# Side-chain swaps in a minibinder against bacterial single-stranded DNA-binding protein

The target was bacterial single-stranded DNA-binding protein, which protects exposed DNA strands during replication and repair.

Target sequence: MVNSVILVGRAGRDPEMRYFESGRVKTTFSLAVNRPTKEKETDWFDIEIWGRQAEIAGEYVRKGSLIGVEGRLDFNRWTDDGGNKNVKPIVHAQNLRLLGSKRDNAGESFDSDFR

Starting 70-residue minibinder: QNEAEADVEFVNQVMDAFEAVEESDPGASEAALIAVMERLLRRAGYSSRRRIRRLRRFFRRIARRWRRRR

Computed backbone of the complex, before any changes:
């Protein structure tokens, strides 16, 4: 059985790191991915990374960073106060690629603080 | 940012070494882990003092938490 997601995009915010008493580390951020067939549309993915890759992401990823993510699509499930079951897709990243600065790709990224 | 990719390769190498140290000596101290990182850092031949300081700070933080995983 196969569950594999590969994304290249820009981080929408600085990563949030959380440290747990067990010694586990989690890093989360949003990733903006432009659709290849619709020029102006952007898909937003919630990225969750654990362990070694979480430490790397927390240290090296910033808002606007161009990054590649390989991992699996997973789903957070919960029951809210009204008894409703909710499902939220999460990309659990297994590999992270740091692809360059937010300004290197001919200005096709988010607005930056220069030109 | 090719520097960042090179740093990540080095980070993975050091983390592999930390795992090897723990496997051979489960009671390995934070200082023992730092000594391994320092040896590998010297062999890697970084010329940038800023990158060296960043990597040291990063690994000191990780080595400190590594002890608690036991």
């Amino acid at each position: 059985m196969v569950n594999s997601v590969i994304l290249v995009g820009r981080a929408g915010r600085d990563p949030e790191m959380r440290y747990f008493e067990s010694g586990r580390v989690k890093t989360t951020f949003s990733l903006a991915v432009n659709r290849p067939t619709k020029e102006k549309e952007t898909d937003w993915f919630d990225i969750e990374i654990w362990g070694r890759q979480a430490e790397i992401a927390g240290e090296y990823v910033r808002k606007g960073s161009l990054i590649g993510v390989e991992g699996r699509l997973d789903f957070n499930r919960w029951t809210d106060d009204g008894g409703n079951k909710n499902v939220k897709p999460i990309v659990h990243a297994q590999n992270l690629r740091l692809l360059g600065s937010k300004r290197d790709n001919a200005g096709e990224s988010f607005d930056s603080d220069f030109r | 940012q090719n520097e960042a990719e090179a740093d990540v390769e080095f980070v993975n190498q050091v983390m592999d070494a930390f795992e090897a140290v723990e496997e051979s000596d489960p009671g390995a101290s934070e200082a023992a882990l730092i000594a391994v990182m320092e040896r590998l850092l010297r062999r890697a031949g970084y010329s940038s003092r800023r990158r060296i300081r960043r990597l040291r700070r990063f690994f000191r933080r990780i080595a400190r938490r590594w002890r608690r995983r036991r």

The site centred on a target helix bearing Arg52, Gln53, Glu55, Ile56, Glu59 and Tyr60, flanked by strand residues Tyr19, Gly23, Arg97 and Leu98. The binder met it with helices 1 and 3.

All structures and outcomes here were computed, and binding was never measured. Each mutant was compared with its parent, the best design up to that point, and its swaps were dropped unless stated otherwise.

## 1. Mutant V11L/M15F/V21E

V11L, M15F and V21E, all in helix 1, were predicted to boost binding. Leu11 kept valine's contact with target Ile56 and also reached Tyr60, while Phe15 lay against target Ile56 as well as Arg52. Binder Ala4 and Phe58 newly met target Tyr60 and Ile56, respectively, and position 21 stayed outside the interface. Fuller burial of this hydrophobic patch probably helped. The mutant became the parent.

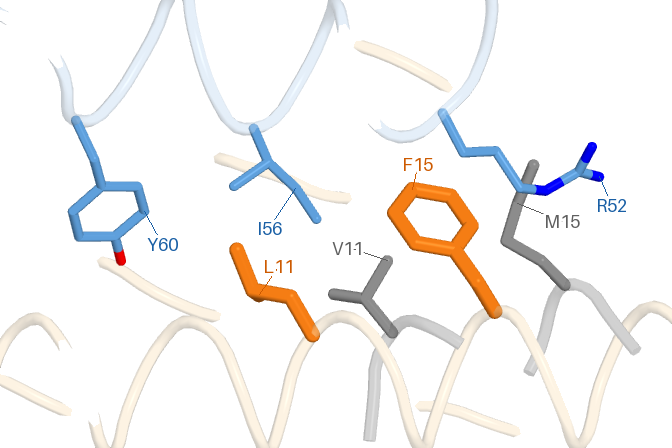
V11L and M15F, with old side chains gray, new ones orange, and target Arg52, Ile56 and Tyr60 blue. The close-ups each come from a single predicted structure, whose polar contacts are dashed; the discussion ignores those that don't recur across predictions.

## 2. Mutant F15W/R65Y

F15W with R65Y gave a predicted loss. Trp15 still touched target Arg52 but traded Ile56 for Glu55, a poorer partner for a large ring. In helix 3, Arg65 had rested on target Tyr19 and paired with Glu55, whereas neutral tyrosine held neither. Either swap could have been responsible.

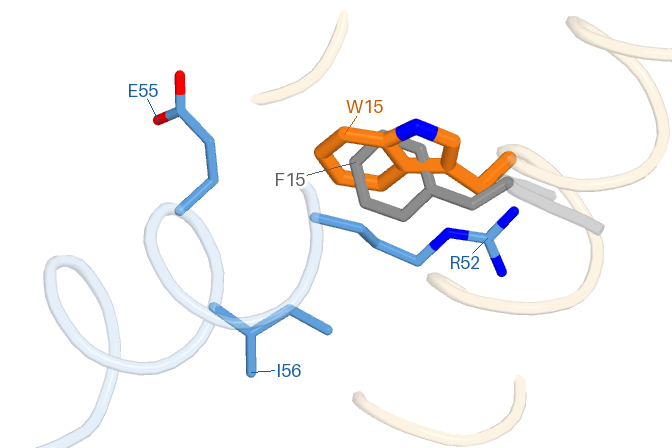
F15W beside target Arg52, Glu55 and Ile56.

## 3. Mutant N2Y/N12H

N2Y and N12H were strongly disfavored by the calculation, which could not place the binder reliably. In the parent, loop residue Asn2 had grazed target Leu98 to Gly100, and Asn12 had hydrogen-bonded to target Gln53. The bulkier rings may have fitted poorly.

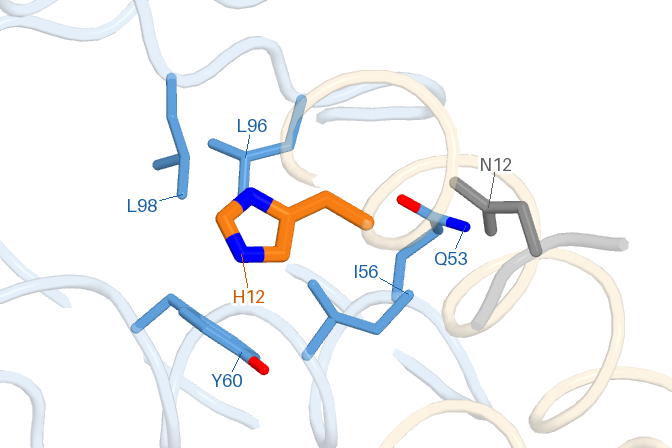
N12H overlaid on the parent's pose, near target Gln53 and Ile56.

## 4. Mutant N2S/E3P/N12M/R69L

Together, N2S, E3P, N12M and R69L were predicted to diminish binding. Met12 exchanged the hydrogen bond to target Gln53 for packing against Arg52 and Ile56, and the binder shifted. Ser2 had no lasting contact, Pro3 brushed target Lys102, and Leu69 kept arginine's contact with target Gly23. The lost hydrogen bond may have helped align helix 1.

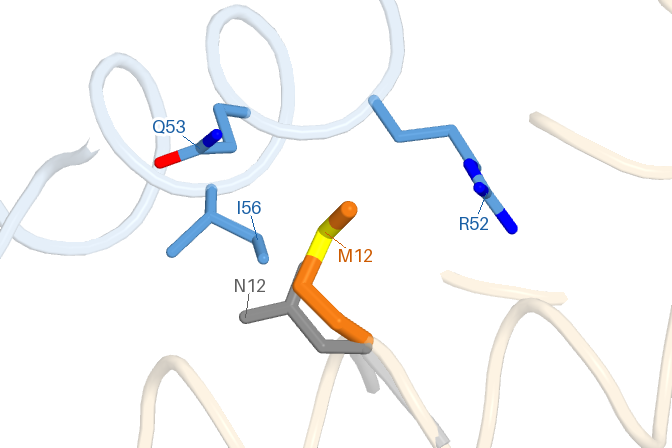
N12M among target Arg52, Gln53 and Ile56.

## 5. Mutant E5I/E19W

E5I and E19W brought a large predicted loss and left the binding mode uncertain. Glu5 had formed a salt bridge with target Arg97 and leaned on Leu98, while Glu19 had lightly touched target Arg52. Removing acids from helix 1 near these arginines plausibly spoiled the charge match.

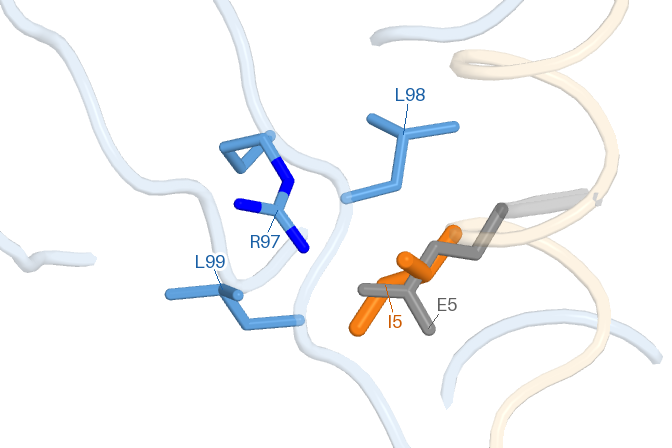
E5I overlaid on the parent's pose, near target Arg97, Leu98 and Leu99.

## 6. Mutant V8Y/R54M/I62K

V8Y, R54M and I62K were predicted to diminish binding sharply, and no dependable complex emerged. Val8 had nestled among target Ile56, Tyr60 and Leu98, where tyrosine may have been too large. Methionine could not reproduce the salt bridge from Arg54 to target Glu59, and lysine replaced an isoleucine that had rested against target Glu55.

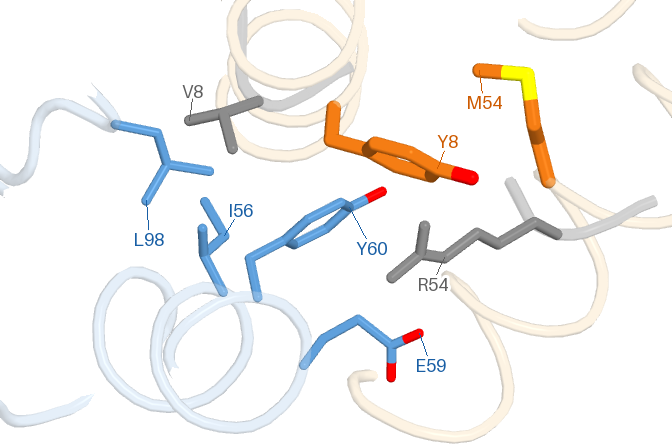
R54M and V8Y overlaid on the parent's pose, with target Ile56, Glu59, Tyr60 and Leu98.

## 7. Mutant N2S/F15Y/E19D/R65K

N2S, F15Y, E19D and R65K left predicted binding essentially unchanged. Tyr15 lost target Ile56, but Asp19 formed a salt bridge with target Arg52. Lys65 gave up target Glu55 and hydrogen-bonded to Tyr19, while Ser2 made only glancing contacts. These changes may have cancelled out, and the parent was retained.

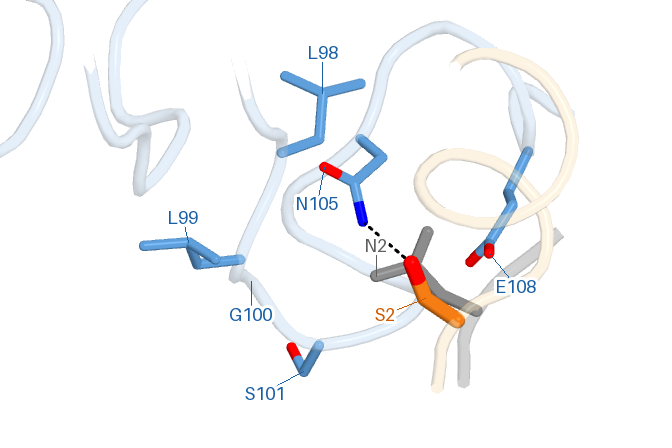
N2S near target Gly100, Asn105 and Glu108.

## 8. Mutant R61S/I62M

The helix 3 swaps R61S and I62M were heavily disfavored by the calculation. Ser61 lost arginine's salt bridge to target Glu59, although Met62 still met target Glu55. The binder moved, separating its Ala4 from target Tyr60 and its Phe58 from target Ile56. The bridge may have served as an anchor.

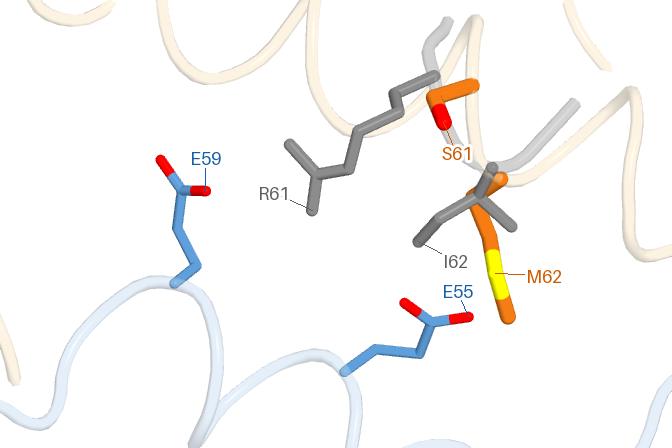
I62M and R61S opposite target Glu55 and Glu59.

## 9. Mutant D7A/R69H

D7A plus R69H produced a steep predicted loss, with no trustworthy placement. Asp7 had both touched and hydrogen-bonded to target Tyr60, and Arg69 had lain against target Gly23. Alanine's inability to make that bond offered one explanation, though the swaps were not tested apart.

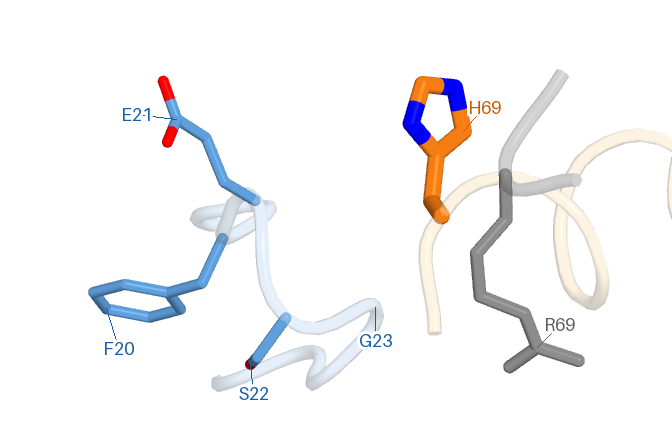
R69H overlaid on the parent's pose, beside target Phe20 to Gly23.

## 10. Mutant N2Q/I62R

N2Q and I62R were predicted to diminish binding greatly, leaving the complex unresolved. Asn2 had only skimmed the target, whereas Ile62 had sat against target Glu55. Arginine might seem a natural partner for that acid, but the position may have needed nonpolar packing instead.

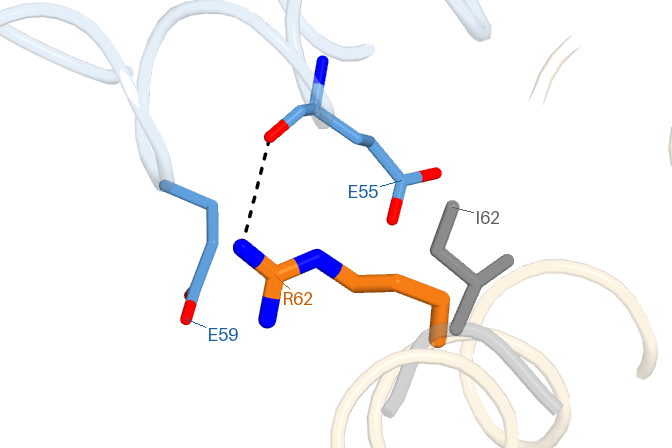
I62R with target Glu55 and Glu59.

## 11. Mutant E5W/N12V/E19Y/R54G

E5W, N12V, E19Y and R54G led to a large predicted loss and an ill-defined binding mode. They removed the binder's salt-bridge partners for target Arg97 and Glu59, its hydrogen-bond partner for Gln53, and an acid near Arg52. Glycine may also have loosened helix 3.

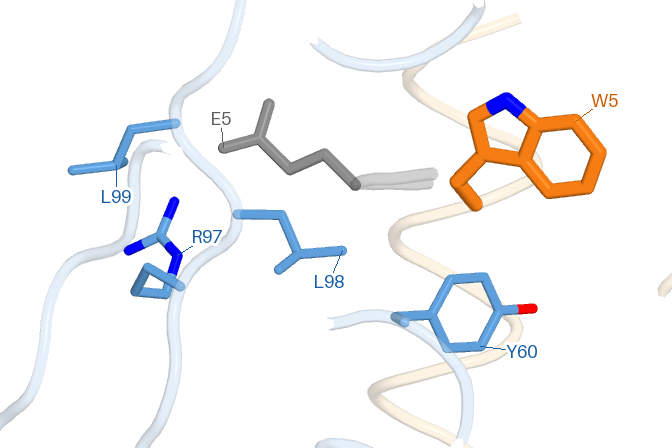
E5W overlaid on the parent's pose, near target Tyr60, Arg97 and Leu98.

## 12. Mutant N2E/A4F/L11F/I62E

N2E, A4F, L11F and I62E were strongly disfavored by the calculation, and the binder's position became uncertain. Ala4 had fitted against target Tyr60, Leu98 and Asn105, and Leu11 against target Ile56 and Tyr60, so phenylalanines may have crowded the patch. Glu62 could also have repelled target Glu55.

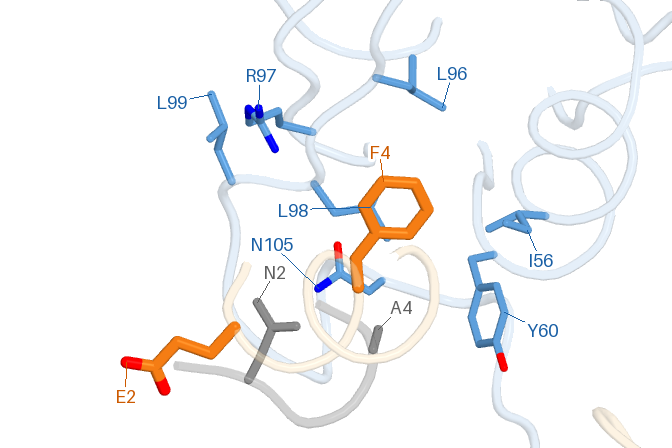
A4F and N2E near target Tyr60, Leu98 and Asn105.

## 13. Mutant F15M/R68A

F15M and R68A gave a severe predicted loss, without a reliable complex. The ring covering target Arg52 and Ile56 was gone. However, the starting design had also carried Met15, and Arg68 had no stable target contact, so the contacts did not explain the size of the drop.

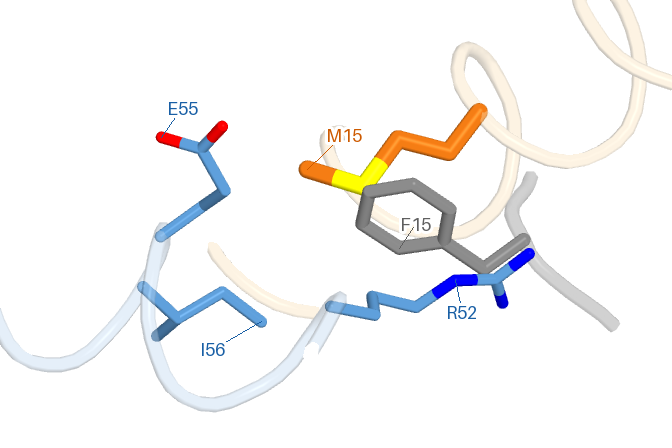
F15M beside target Arg52, Glu55 and Ile56.

## 14. Mutant N2S/W66M

N2S and W66M yielded a predicted gain. Ser2 hydrogen-bonded to target Asn105, where asparagine had only brushed the surface. Position 66 in helix 3 had no lasting target contact before or after. The new bond may have steadied the binder's N-terminus, but Ser2 had not formed it in mutants 4 or 7, and Met66 could have contributed indirectly. Both swaps were carried forward.

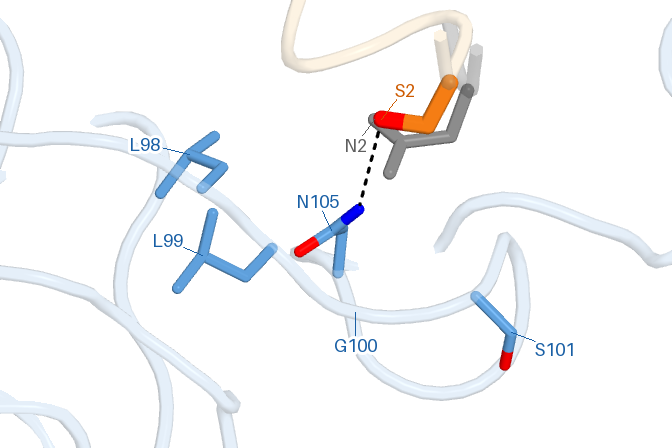
N2S near target Leu98, Gly100 and Asn105.

## 15. Mutant E3T/F15H/R57P

E3T, F15H and R57P were predicted to diminish binding markedly, and no convincing arrangement was found. Glu3 had no steady partner, and Arg57 had merely grazed target Glu59. Proline may have disrupted helix 3, while the more polar histidine probably suited target Ile56 less than phenylalanine did.

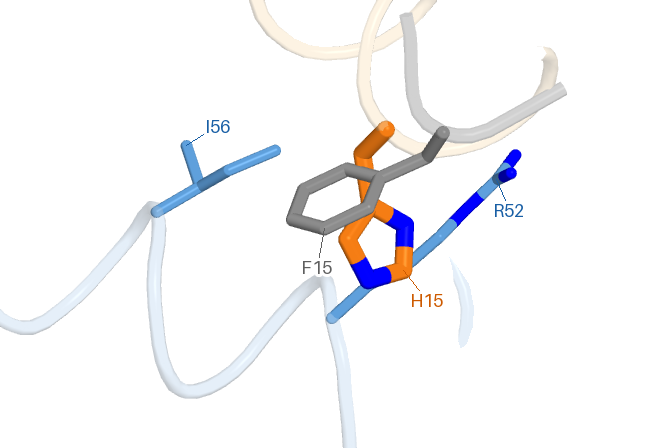
F15H overlaid on the parent's pose, with target Arg52 and Ile56.

## 16. Mutant A6Q/V8A/E9Q/V36I

A6Q, V8A, E9Q and V36I were favored by the calculation. Ala8 lost valine's contact with target Tyr60 and only skimmed Ile56 and Leu98, while the other swapped positions stayed off the interface. However, binder Ser2 gained a hydrogen bond to the backbone of target Leu98, and binder Ala4 and Glu5 settled against target Leu98 and Arg97, respectively. A smaller residue 8 perhaps let helix 1 approach that strand. This mutant became the parent.

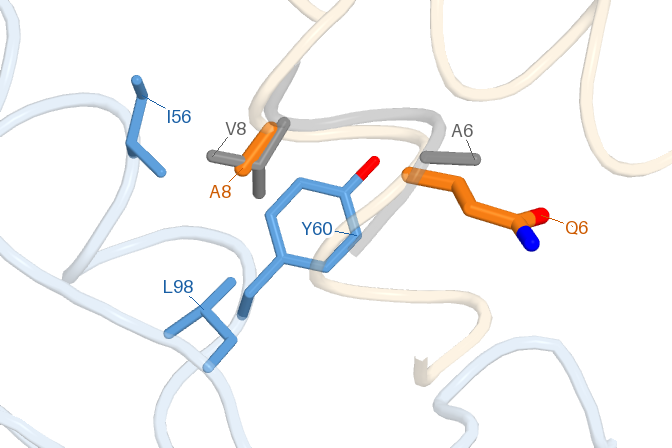
V8A and A6Q with target Ile56, Tyr60 and Leu98.

## 17. Mutant E3P/A8V/L11A/N12G

E3P, A8V, L11A and N12G resulted in a predicted loss. Val8 regained its earlier packing, but Ala11 no longer reached target Tyr60, and Gly12 lacked asparagine's hydrogen bonds to target Arg52 and Gln53. Pro3 remained peripheral. Binder Ser2 and Ala4 also let go of target Leu98, consistent with valine holding the helix away from the strand.

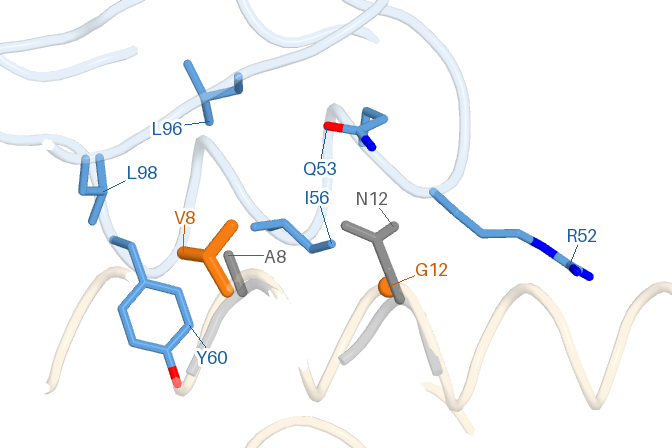
A8V and N12G with target Arg52, Gln53, Ile56 and Leu98.

## 18. Mutant D16K/L55M/F58R

D16K, L55M and F58R caused a large predicted loss, with the binder's placement in doubt. Asp16 had paired with target Arg52, which lysine would likely repel. Phe58 had spanned target Glu55, Ile56 and Glu59, and arginine probably covered the isoleucine less well. Binder Leu55 had scarcely touched target Tyr60.

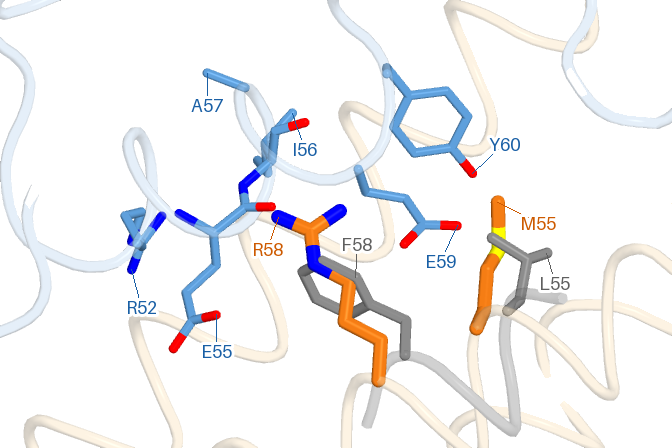
F58R and L55M overlaid on the parent's pose, near target Glu55, Ile56, Glu59 and Tyr60.

## 19. Mutant S2P/E3P/N12M/F58V

S2P, E3P, N12M and F58V were sharply disfavored by the calculation, and the binder changed position. Pro2 rested on target Leu99 without serine's bond to Leu98, and Pro3 had no lasting contact. Met12 replaced hydrogen bonds with packing, while Val58 left target Glu55 and Ile56, touching Glu59 and Tyr60. Losing both polar anchors and ring coverage plausibly unseated the binder.

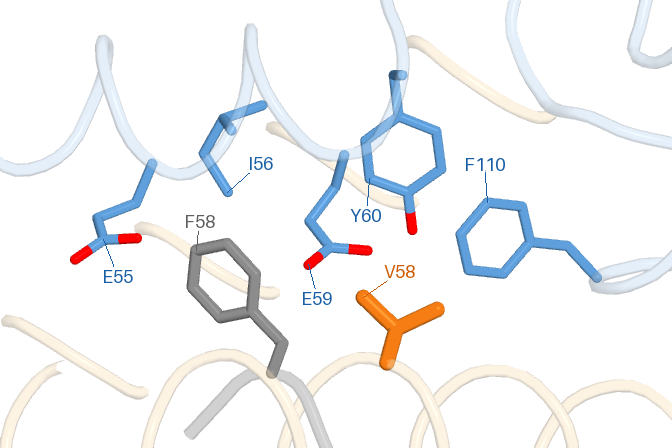
F58V with target Glu55, Ile56, Glu59 and Tyr60.

## The overall design and the target's preferences

Mutant 16 was the best design, with a large predicted gain over the start. It carried N2S, A6Q, V8A, E9Q, V11L, M15F, V21E, V36I and W66M.

Final sequence: QSEAEQDAQFLNQVFDAFEAEEESDPGASEAALIAIMERLLRRAGYSSRRRIRRLRRFFRRIARRMRRRR

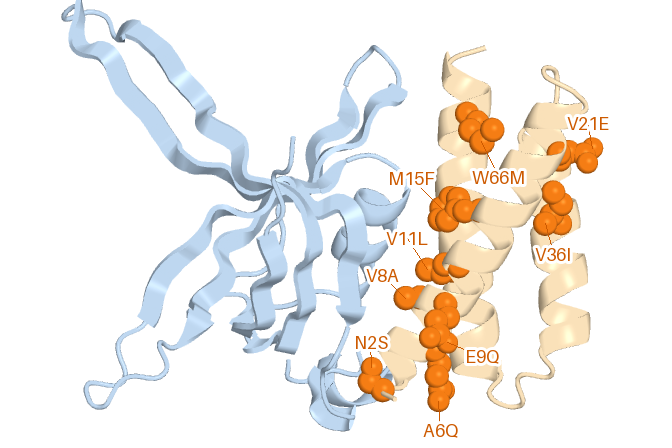
The final complex, with the target pale blue, the binder pale orange and side chains differing from the start as orange spheres.

The predictions favored hydrophobic cover over target Ile56 and Tyr60 from binder Leu11, Phe15 and Phe58, with small residues at positions 2, 4 and 8 near target Leu98. Around this core they favored matched polar groups. On helix 1, Glu5 faced target Arg97, Asp16 and Glu19 faced target Arg52, Asp7 bonded to target Tyr60, and Asn12 bonded to target Arg52 and Gln53. On helix 3, Arg54 and Arg61 paired with target Glu59, while Arg65 and nonpolar Ile62 met target Glu55.

The predictions disfavored mutants that stripped these polar partners, put aromatic rings at binder positions 4 or 8, placed a charge at 62, replaced Phe58, or introduced proline or glycine into the contacting helices. Because every mutant combined swaps, each single-position preference remained an inference.